Biochemist: The target is a peptidyl-prolyl cis-trans isomerase: MKKVFLTTALILASSHLFANTMVDMKTSMGNIEIELFDDKAPVSAKNFENYIKSNFYSGTIFHRVIPGFMVQGGGLDANMIEKATKAPIVNEANNGLKNNRGTLAMARTSNPNSATSQFFINVADNNFLNRSNMDAGYAVFGKVTKGMEIVDKIVNAPTGNYGMHQNVPKQLIKIISVQIKSNK

The starting nanobody is: EVQLVESGGGLVQPGGSLRLSCAASGFTISDYRMSWVRQAPGKGLEWIGRIDKDGDTLYNPSLESLVTISRDNSKNTLYLQMNSLRAEDTATYYCARDDDDDSSELAPFAYWGQGTTVTVSS

In silico complex, binder last:
């Protein structure tokens, strides 16, 4: 009597599909490590990853920095010209994540569903940016895990005006590269 | 050119009152949601409150009993009335345009002024 053993392959890779994505960001002022919240902000995290994979962020700048508030970048080149972006994404600010110090959030216009490439890093707990009954909020999608001292140096850089842009670093602060880490 | 110029800061005694002004140019303030924010030395930004296009106000609950926001559309000017001032109210105060339906700038508080400093002596 021949017994056929059906080998049920246990798929052990499913546990790795739930790990959050890690990102290395090299800036002209130092390097930053970022965790993306793939589980809580899947649309925003995927959007950020897609811009990384296309090398979109390389050569962009932190064009707006406000001490005690945030640093903003990822949309303008070294000439303060907006780079062409992909379609906007929905606002995930209803995900329960707060705009606390060290978190990354999507920049947008007054239209809640207008975010594309630009992001900001909170340097303080900015609870007035959170989703509420009265405000759509700004969607948190990641956090700085290493290099928050680099972010603090960036936010305290001397600034001036550039055309209609306020709070522009007088010395360019470049995003040199952004890479997804080979991580679990 | 969008400009916001805060004024009316200075030295005030504990328990005193002060009215800050924010003169806007390059836009009509009643077309936008306008905020007051403050920053004490070495501290993070603290949101005080806002006035919506329709004139409705919303305040930070921790400051609600101390402050009143108003505007004069004929002067294109935003006001912050502060009462019962304390040493912890010492800060630089800013007005900001935080609802940019027609702005090309992407971020919270697309435009804000240089600020006016209030010192509460104690």
């Amino acid at each position: 009597m021949k017994k056929v053993f059906l080998t049920t392959a246990l798929i052990l890779a499913s546990s790795h599909l739930f790990a959050n994505t890690m990102v290395d960001m090299k800036t002209s002022m130092g390097n930053i490590e970022i965790e993306l919240f793939d589980d809580k902000a899947p649309v925003s995290a995927k959007n950020f990853e897609n811009y990384i994979k296309s090398n979109f962020y390389s050569g962009t700048i932190f064009h707006r920095v406000i001490p005690g508030f945030m640093v903003q970048g990822g949309g303008l080149d070294a000439n303060m010209i907006e780079k062409a972006t992909k379609a906007p994404i929905v606002n995930e600010a209803n995900n329960g994540l707060k705009n606390n110090r060290g978190t990354l959030a999507m920049a947008r216009t007054s239209n809640p569903n207008s975010a594309t490439s630009q992001f900001f890093i909170n340097v303080a707990d900015n609870n007035f940016l959170n989703r509420s009954n009265m405000d759509a909020g700004y969607a948190v999608f990641g956090k700085v895990t290493k290099g928050m001292e680099i972010v603090d140096k960036i936010v305290n850089a001397p600034t001036g005006n550039y055309g209609m842009h306020q709070n522009v670093p007088k010395q360019l602060i470049k995003i040199i590269s952004v890479q997804i880490k080979s991580n679990k | 050119e969008v400009q916001l110029v805060e004024s009316g800061g200075g030295l005030v005694q504990p328990g005193g009152s002060l009215r800050l002004s924010c003169a806007a140019s390059g836009f009509t303030i009643s077309d936008y949601r306008m905020s007051w924010v403050r920053q004490a030395p070495g501290k993070g930004l603290e949101w005080i409150g806002r006035i919506d296009k329709d004139g409705d106000t919303l305040y930070n609950p921790s400051l609600e009993s101390l402050v009143t926001i108003s505007r004069d559309n004929s002067k294109n000017t935003l006001y912050l009335q502060m009462n019962s001032l304390r040493a912890e109210d010492t800060a630089t105060y800013y007005c900001a345009r935080d609802d940019d339906d027609d702005s090309s700038e992407l971020a919270p508080f697309a435009y804000w002024g240089q600020g006016t400093t209030v010192t509460v002596s104690s």

Where do they meet, numbering each chain sequentially rather than by an antibody scheme?

Structural biologist: Every structure and outcome here is predicted; nothing is measured. The binder's CDR3 loop lies across target Arg64, Gln72 and residues 107–110, reaching a hydrophobic patch around target Phe69 and Phe128, which the framework also touches. CDR1 and CDR2 meet the target loop carrying Met134 and Asp135.

Biochemist: Binder Arg50 forms a salt bridge with target Asp135, and binder Phe109 rests against target Phe69 and Phe128. Does R50G+F109Y improve binding?

Structural biologist: No, predicted binding is far worse. Tyr109 keeps the old contacts, but Gly50 loses the bridge, a plausible cause.

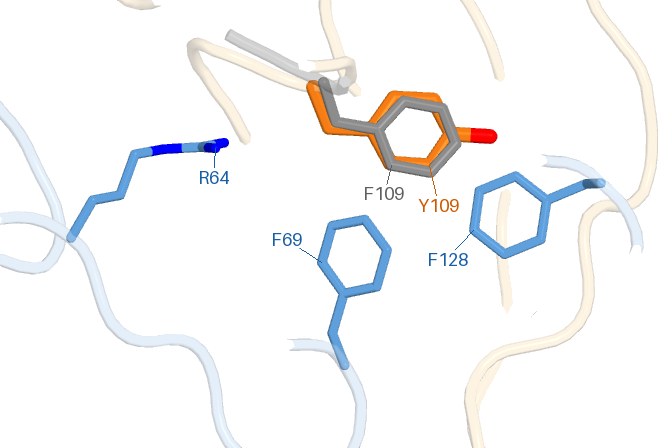
F109Y, with the old side chain gray and the new orange, beside target Arg64, Phe69 and Phe128 in blue. The close-ups each come from a single predicted structure, whose polar contacts are dashed; the description keeps to bonds found in a majority of the models.

Biochemist: Binder Leu106 lies against target residues 107–109 and Gln118, binder Phe109 covers the hydrophobic patch, and binder Ala110 grazes target Arg64. Would L106F+F109E+A110L make the binder better?

Structural biologist: Probably not; it looks far worse. No reliable pose emerges, so contacts can't explain it, though putting a charge against aromatic rings may be costly.

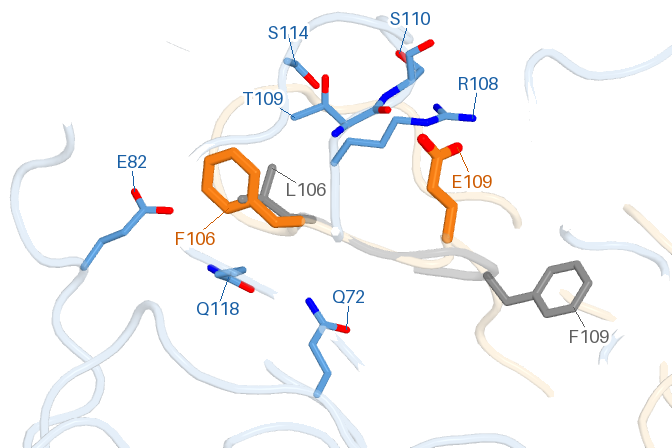
L106F+F109E with target Gln72, Arg108 and Gln118.

Biochemist: Binder Glu105 hydrogen-bonds to target His165, and binder Ala107 pairs backbones with target Arg108. Would I regret ordering E105D+A107S?

Structural biologist: Not really; predicted binding is about unchanged. Both contacts survive, and added hydrogen bonds to target His63, Arg108 and Tyr138 perhaps only repay the cost of displacing water. The starting design remains the baseline.

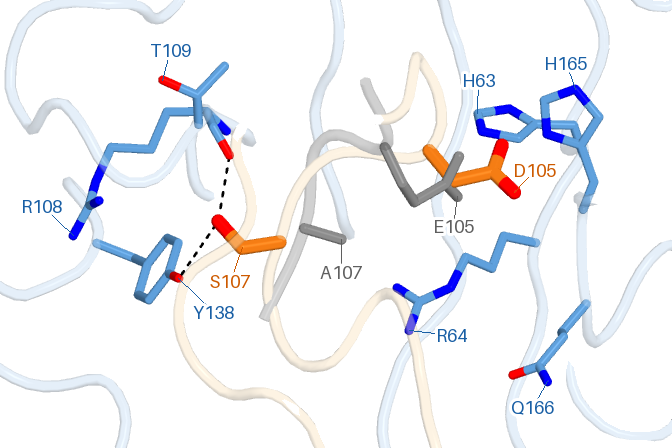
E105D+A107S with target His63, Arg108, Tyr138 and His165.

Biochemist: Binder Arg50, Asp101 and Ala107 bond to target Asp135, Ser110 and Arg108, respectively. Does R50Y+D101S+A107Q improve binding?

Structural biologist: No, it is predicted to be much worse. Gln107 settles against target Thr109 and Tyr138, which apparently can't make up for losing all three bonds.

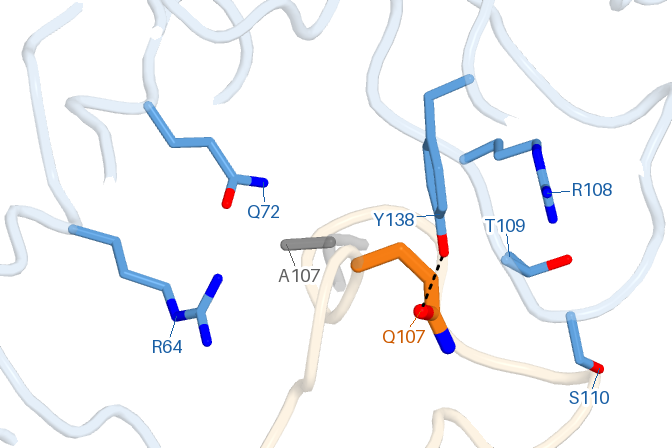
A107Q with target Arg108, Thr109 and Tyr138.

Biochemist: Binder Leu58 touches target Met134, Glu105 bonds to target His165, and Pro108 nestles among target Phe69, Phe120, Leu129 and Tyr138. Would L58Y+E105Q+P108I make the binder better?

Structural biologist: Probably, yes, and this mutant becomes the baseline. Tyr58 stays on target Met134, Gln105 meets target Gln118, and Ile108 keeps target Leu129 and a backbone bond to target Arg64. The contacts don't readily explain the gain, and no single mutation can take credit.

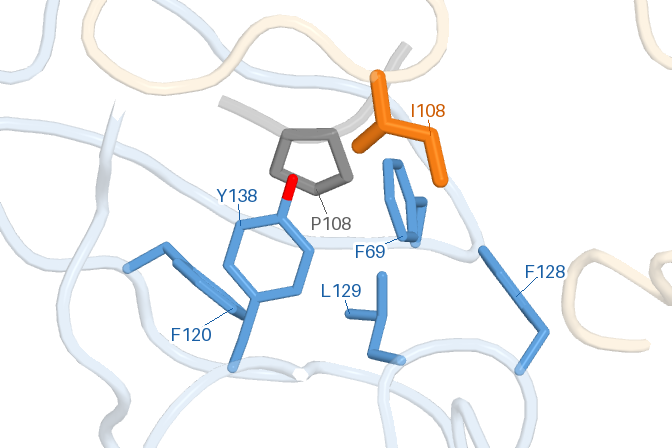
P108I with target Phe69, Phe120, Leu129 and Tyr138.

Biochemist: Binder Arg33 pairs with target Asp135, Asp100 brushes target Ser110, and Ser104 has no stable partner. Is R33P+D100Y+S104A something I'd regret ordering?

Structural biologist: Probably; predicted binding falls sharply. Pro33 gives up the salt bridge and may distort CDR1, while Tyr100 and Ala104 only skim the target.

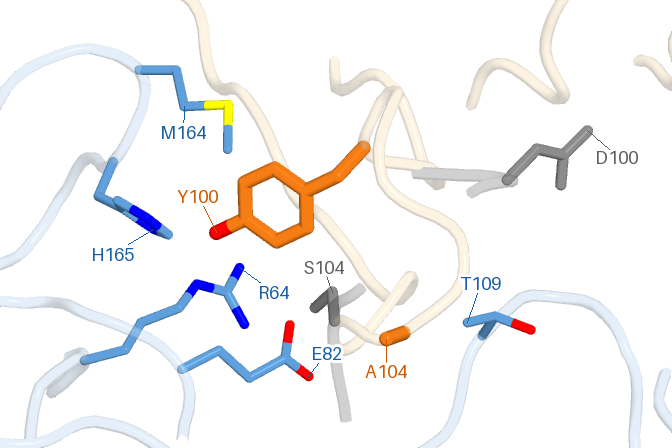
D100Y+S104A near target Arg64, Glu82 and His165, with the old binder overlaid on the new pose.

Biochemist: Binder Gln105 touches target Gln118, Ala107 grazes target Arg108 and Ser110, and Phe109 bonds through its backbone to target Arg64. Does Q105P+A107S+F109M improve binding?

Structural biologist: No, modelled binding is far worse. Pro105 gains contacts, including target Gln72, but Ser107 holds nothing steadily. Met109 stays on the hydrophobic patch without the backbone bond, and may fill it less well than a ring.

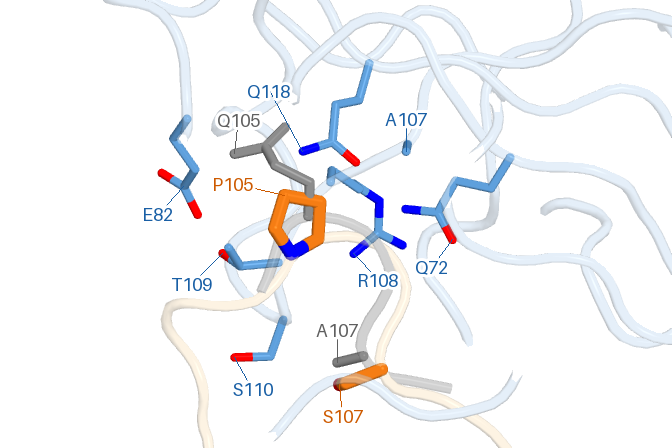
Q105P+A107S with target Gln72, Arg108 and Gln118.

Biochemist: Binder Arg50 holds target Asp135 and the Met134 backbone, while Gln105 leans on target Gln118. Would R50E+Q105W be better?

Structural biologist: Probably not; it looks much worse. Trp105 fits against target Glu82, Arg108, Thr109 and Gln118, but Glu50 loses its partners, and target Asp135 may repel it.

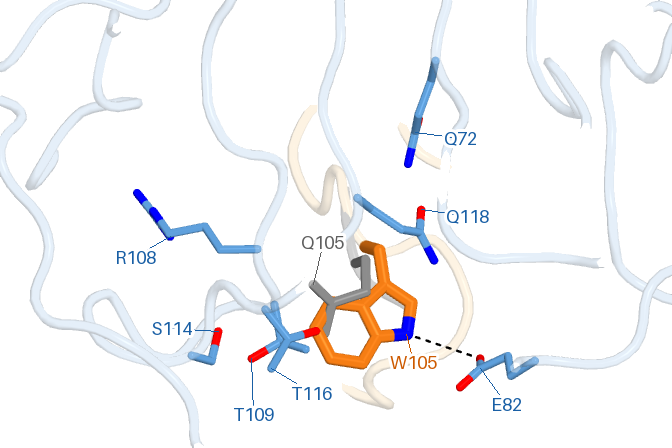
Q105W with target Glu82, Arg108, Thr109 and Gln118.

Biochemist: Binder Arg33 bridges to target Asp135, and Tyr111 rests on target Gln166. Would I regret R33Q+Y111V?

Structural biologist: Probably; binding is expected to worsen. Neutral Gln33 loses the bridge and the smaller Val111 hardly reaches target Gln166. Either could matter.

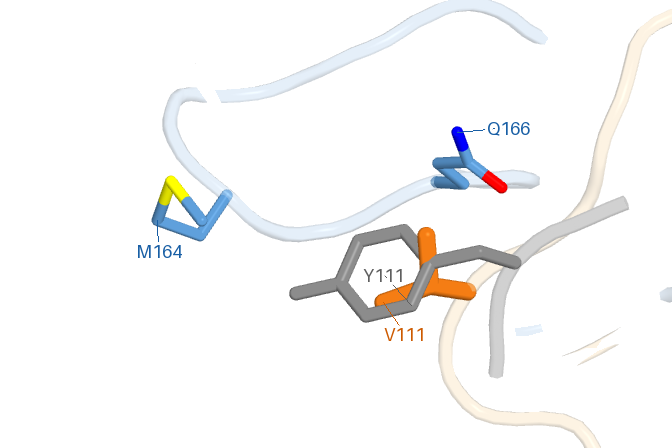
Y111V with target Met164 and Gln166.

Biochemist: Binder Asp102 and Ala107 lightly touch target residues 108–110, and Phe109 sits on the hydrophobic patch. Does D102I+A107P+F109N improve binding?

Structural biologist: No, the prediction is far worse. Ile102 meets target Pro112, Pro107 grazes target Tyr138, and Asn109 bonds to target Gln72 and Arg108. The pose shifts and binder Arg33 loses its bridge, perhaps because the aromatic anchor is gone.

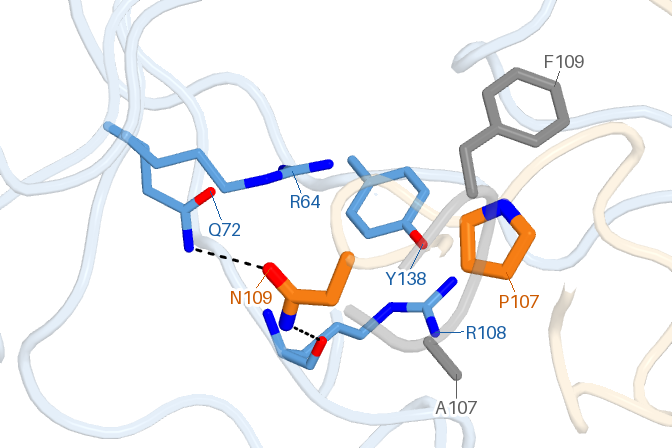
A107P+F109N near target Gln72, Arg108 and Tyr138, with the old binder overlaid on the new pose.

Biochemist: Binder Asp101 just reaches target Thr109, and Leu106 now contacts target Met70, Gln72, Phe120 and Tyr138. Would D101S+L106Y make the binder better?

Structural biologist: Probably, yes; both mutations join the baseline. Tyr106 lies along target residues 107–109 and Gln118, its backbone bonding to target Gln72. Binder Asp99 and the Ser101 backbone bond to target Ser110. Together, the mutations may seat CDR3 better.

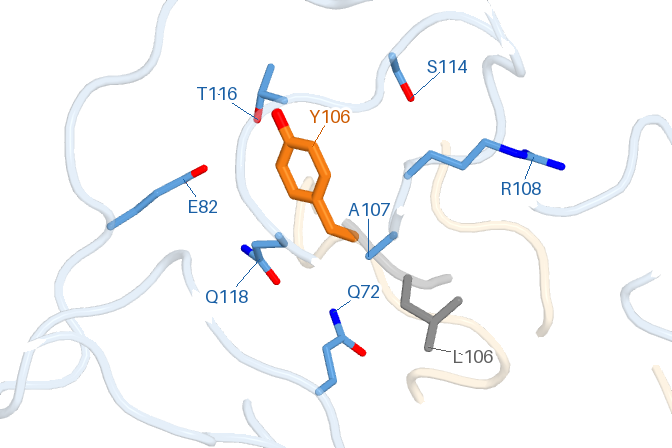
L106Y with target Gln72, Ala107, Arg108 and Gln118.

Biochemist: Binder Arg33 pairs with target Asp135, Gln105 now touches target His165, and Phe109 covers the patch. Is R33H+Q105N+F109W an order I'd regret?

Structural biologist: Probably; computed binding is far worse. Asn105 and Trp109 keep those contacts, but His33 loses the bridge, and bonds to target Pro67 and Ser110 disappear. Those losses may explain it.

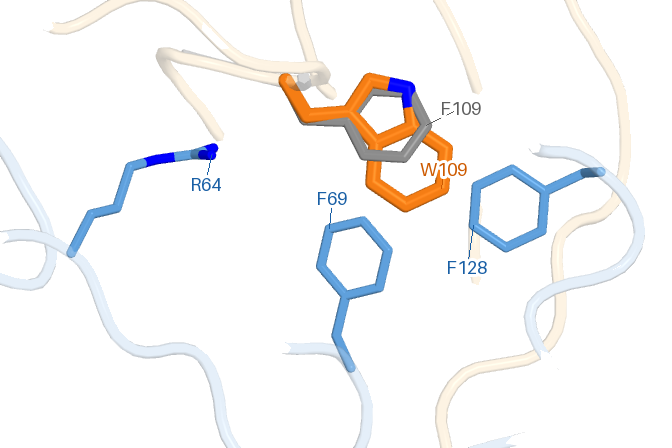
F109W with target Arg64, Phe69 and Phe128.

Biochemist: Binder Tyr106 lines target residues 107–109, and Ile108 now sits among target Phe69, Phe120, Leu129 and Tyr138. Does Y106L+I108G improve binding?

Structural biologist: No, predicted binding drops steeply. Leu106 contacts target Arg64 and Arg108, while Gly108 makes only a backbone bond to target Tyr138. Emptying that hydrophobic pocket is probably expensive.

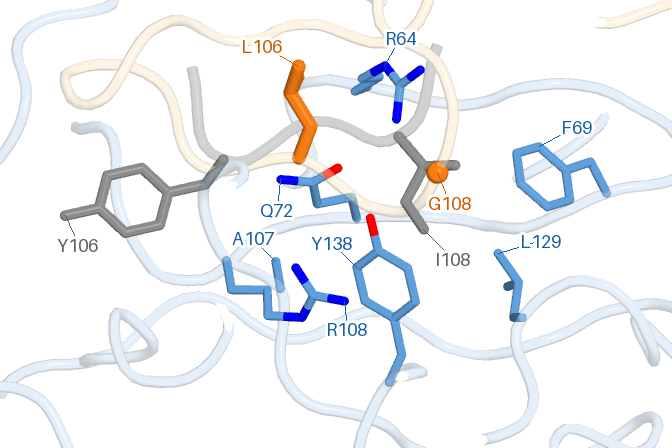
Y106L+I108G with target Arg64, Phe69, Arg108 and Tyr138.

Biochemist: Binder Gln105 rests on target His165, and Phe109 on target Phe69 and Phe128. Would Q105P+F109M improve this baseline?

Structural biologist: Probably not; it looks far worse. Pro105 makes only glancing contact, Met109 loses target Phe69, and bonds to target Pro67 and Ser110 go too, suggesting a wider loosening.

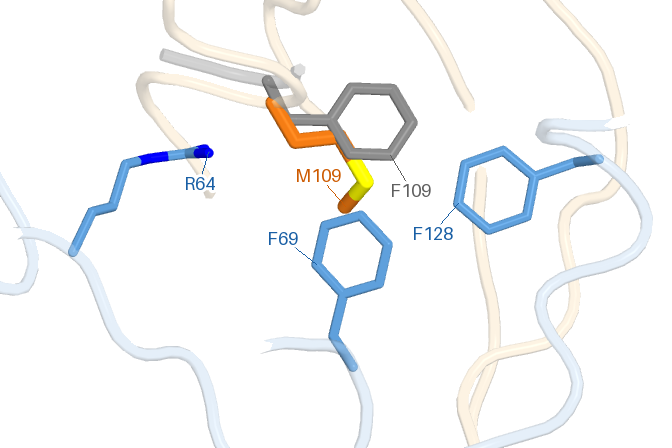
F109M with target Arg64, Phe69 and Phe128.

Biochemist: Binder Asp99 bonds to target Ser110, and Ile108 fills the hydrophobic pocket. Would I regret ordering D99S+I108L?

Structural biologist: Probably; predicted binding gets worse. Ser99 loses the bond, and Leu108 trades target Phe69 and Phe120 for Phe128. Either the missing bond or the altered branching could unsettle CDR3.

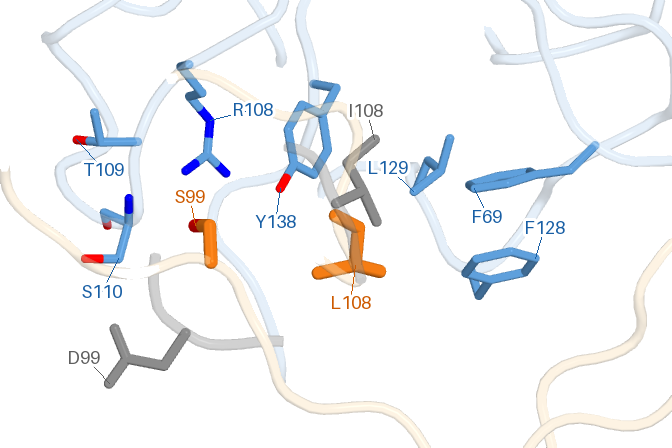
D99S+I108L with target Ser110, Phe128, Leu129 and Tyr138.

Biochemist: Binder Tyr106 contacts target Gln72, residues 107–109 and Gln118, with binder Phe109 on the patch. Does Y106L+F109M improve binding?

Structural biologist: No, it is predicted to be far worse. Met109 keeps the old contacts, but Leu106 scarcely touches the target and the pose shifts. The two rings may help hold the loop in place.

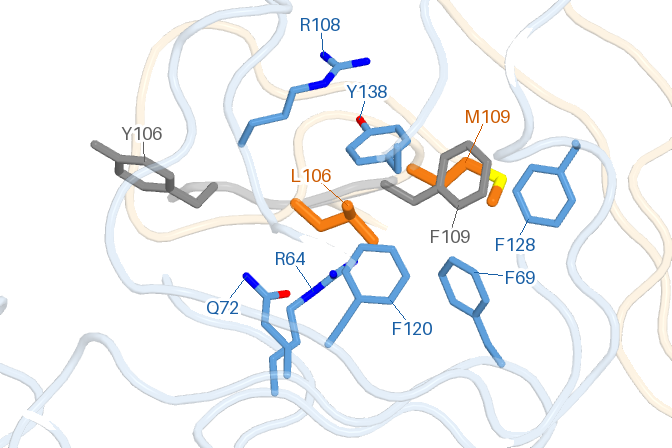
Y106L+F109M with target Arg64, Phe69, Gln72 and Phe128.

Biochemist: Which design comes out best?

Structural biologist: The one carrying L58Y+D101S+E105Q+L106Y+P108I, which has a confidently modelled interface and is predicted to bind better than the start: EVQLVESGGGLVQPGGSLRLSCAASGFTISDYRMSWVRQAPGKGLEWIGRIDKDGDTYYNPSLESLVTISRDNSKNTLYLQMNSLRAEDTATYYCARDDDSDSSQYAIFAYWGQGTTVTVSS

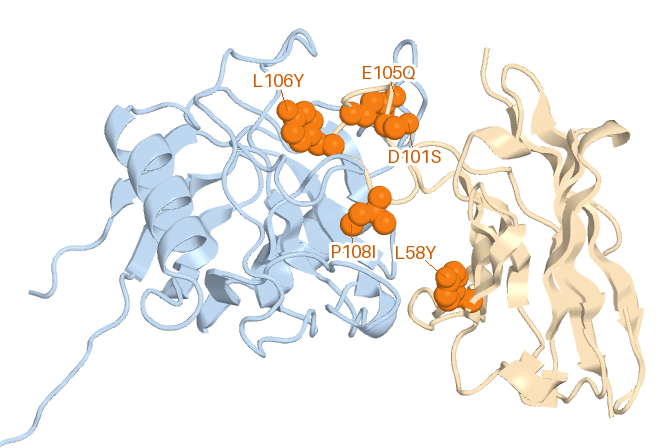
The final complex, target pale blue and binder pale orange, with side chains that differ from the start as orange spheres.

Biochemist: So what does this target want from a binder?

Structural biologist: The mutations come in groups, so individual preferences are inferences. The predictions favor arginines at binder positions 33 and 50, both pairing with target Asp135. In CDR3 they favor Ile108 and Phe109, with side chains on the hydrophobic surface and backbones bonded to target Arg64. They also favor Tyr106 along target residues 107–109, and small polar residues, Asp99 and Ser101, beside target Ser110. Binder Tyr58 and Gln105 fit against target Met134 and His165, while framework Leu45, Trp47 and Trp112 add hydrophobic contact.

They disfavor replacing either arginine or binder Phe109, since every such mutant fares worse, even with another aromatic at 109. Returning to leucine at 106, or putting glycine or leucine at 108, also looks unfavorable. Extra contacts elsewhere are not predicted to make up for losing these anchors.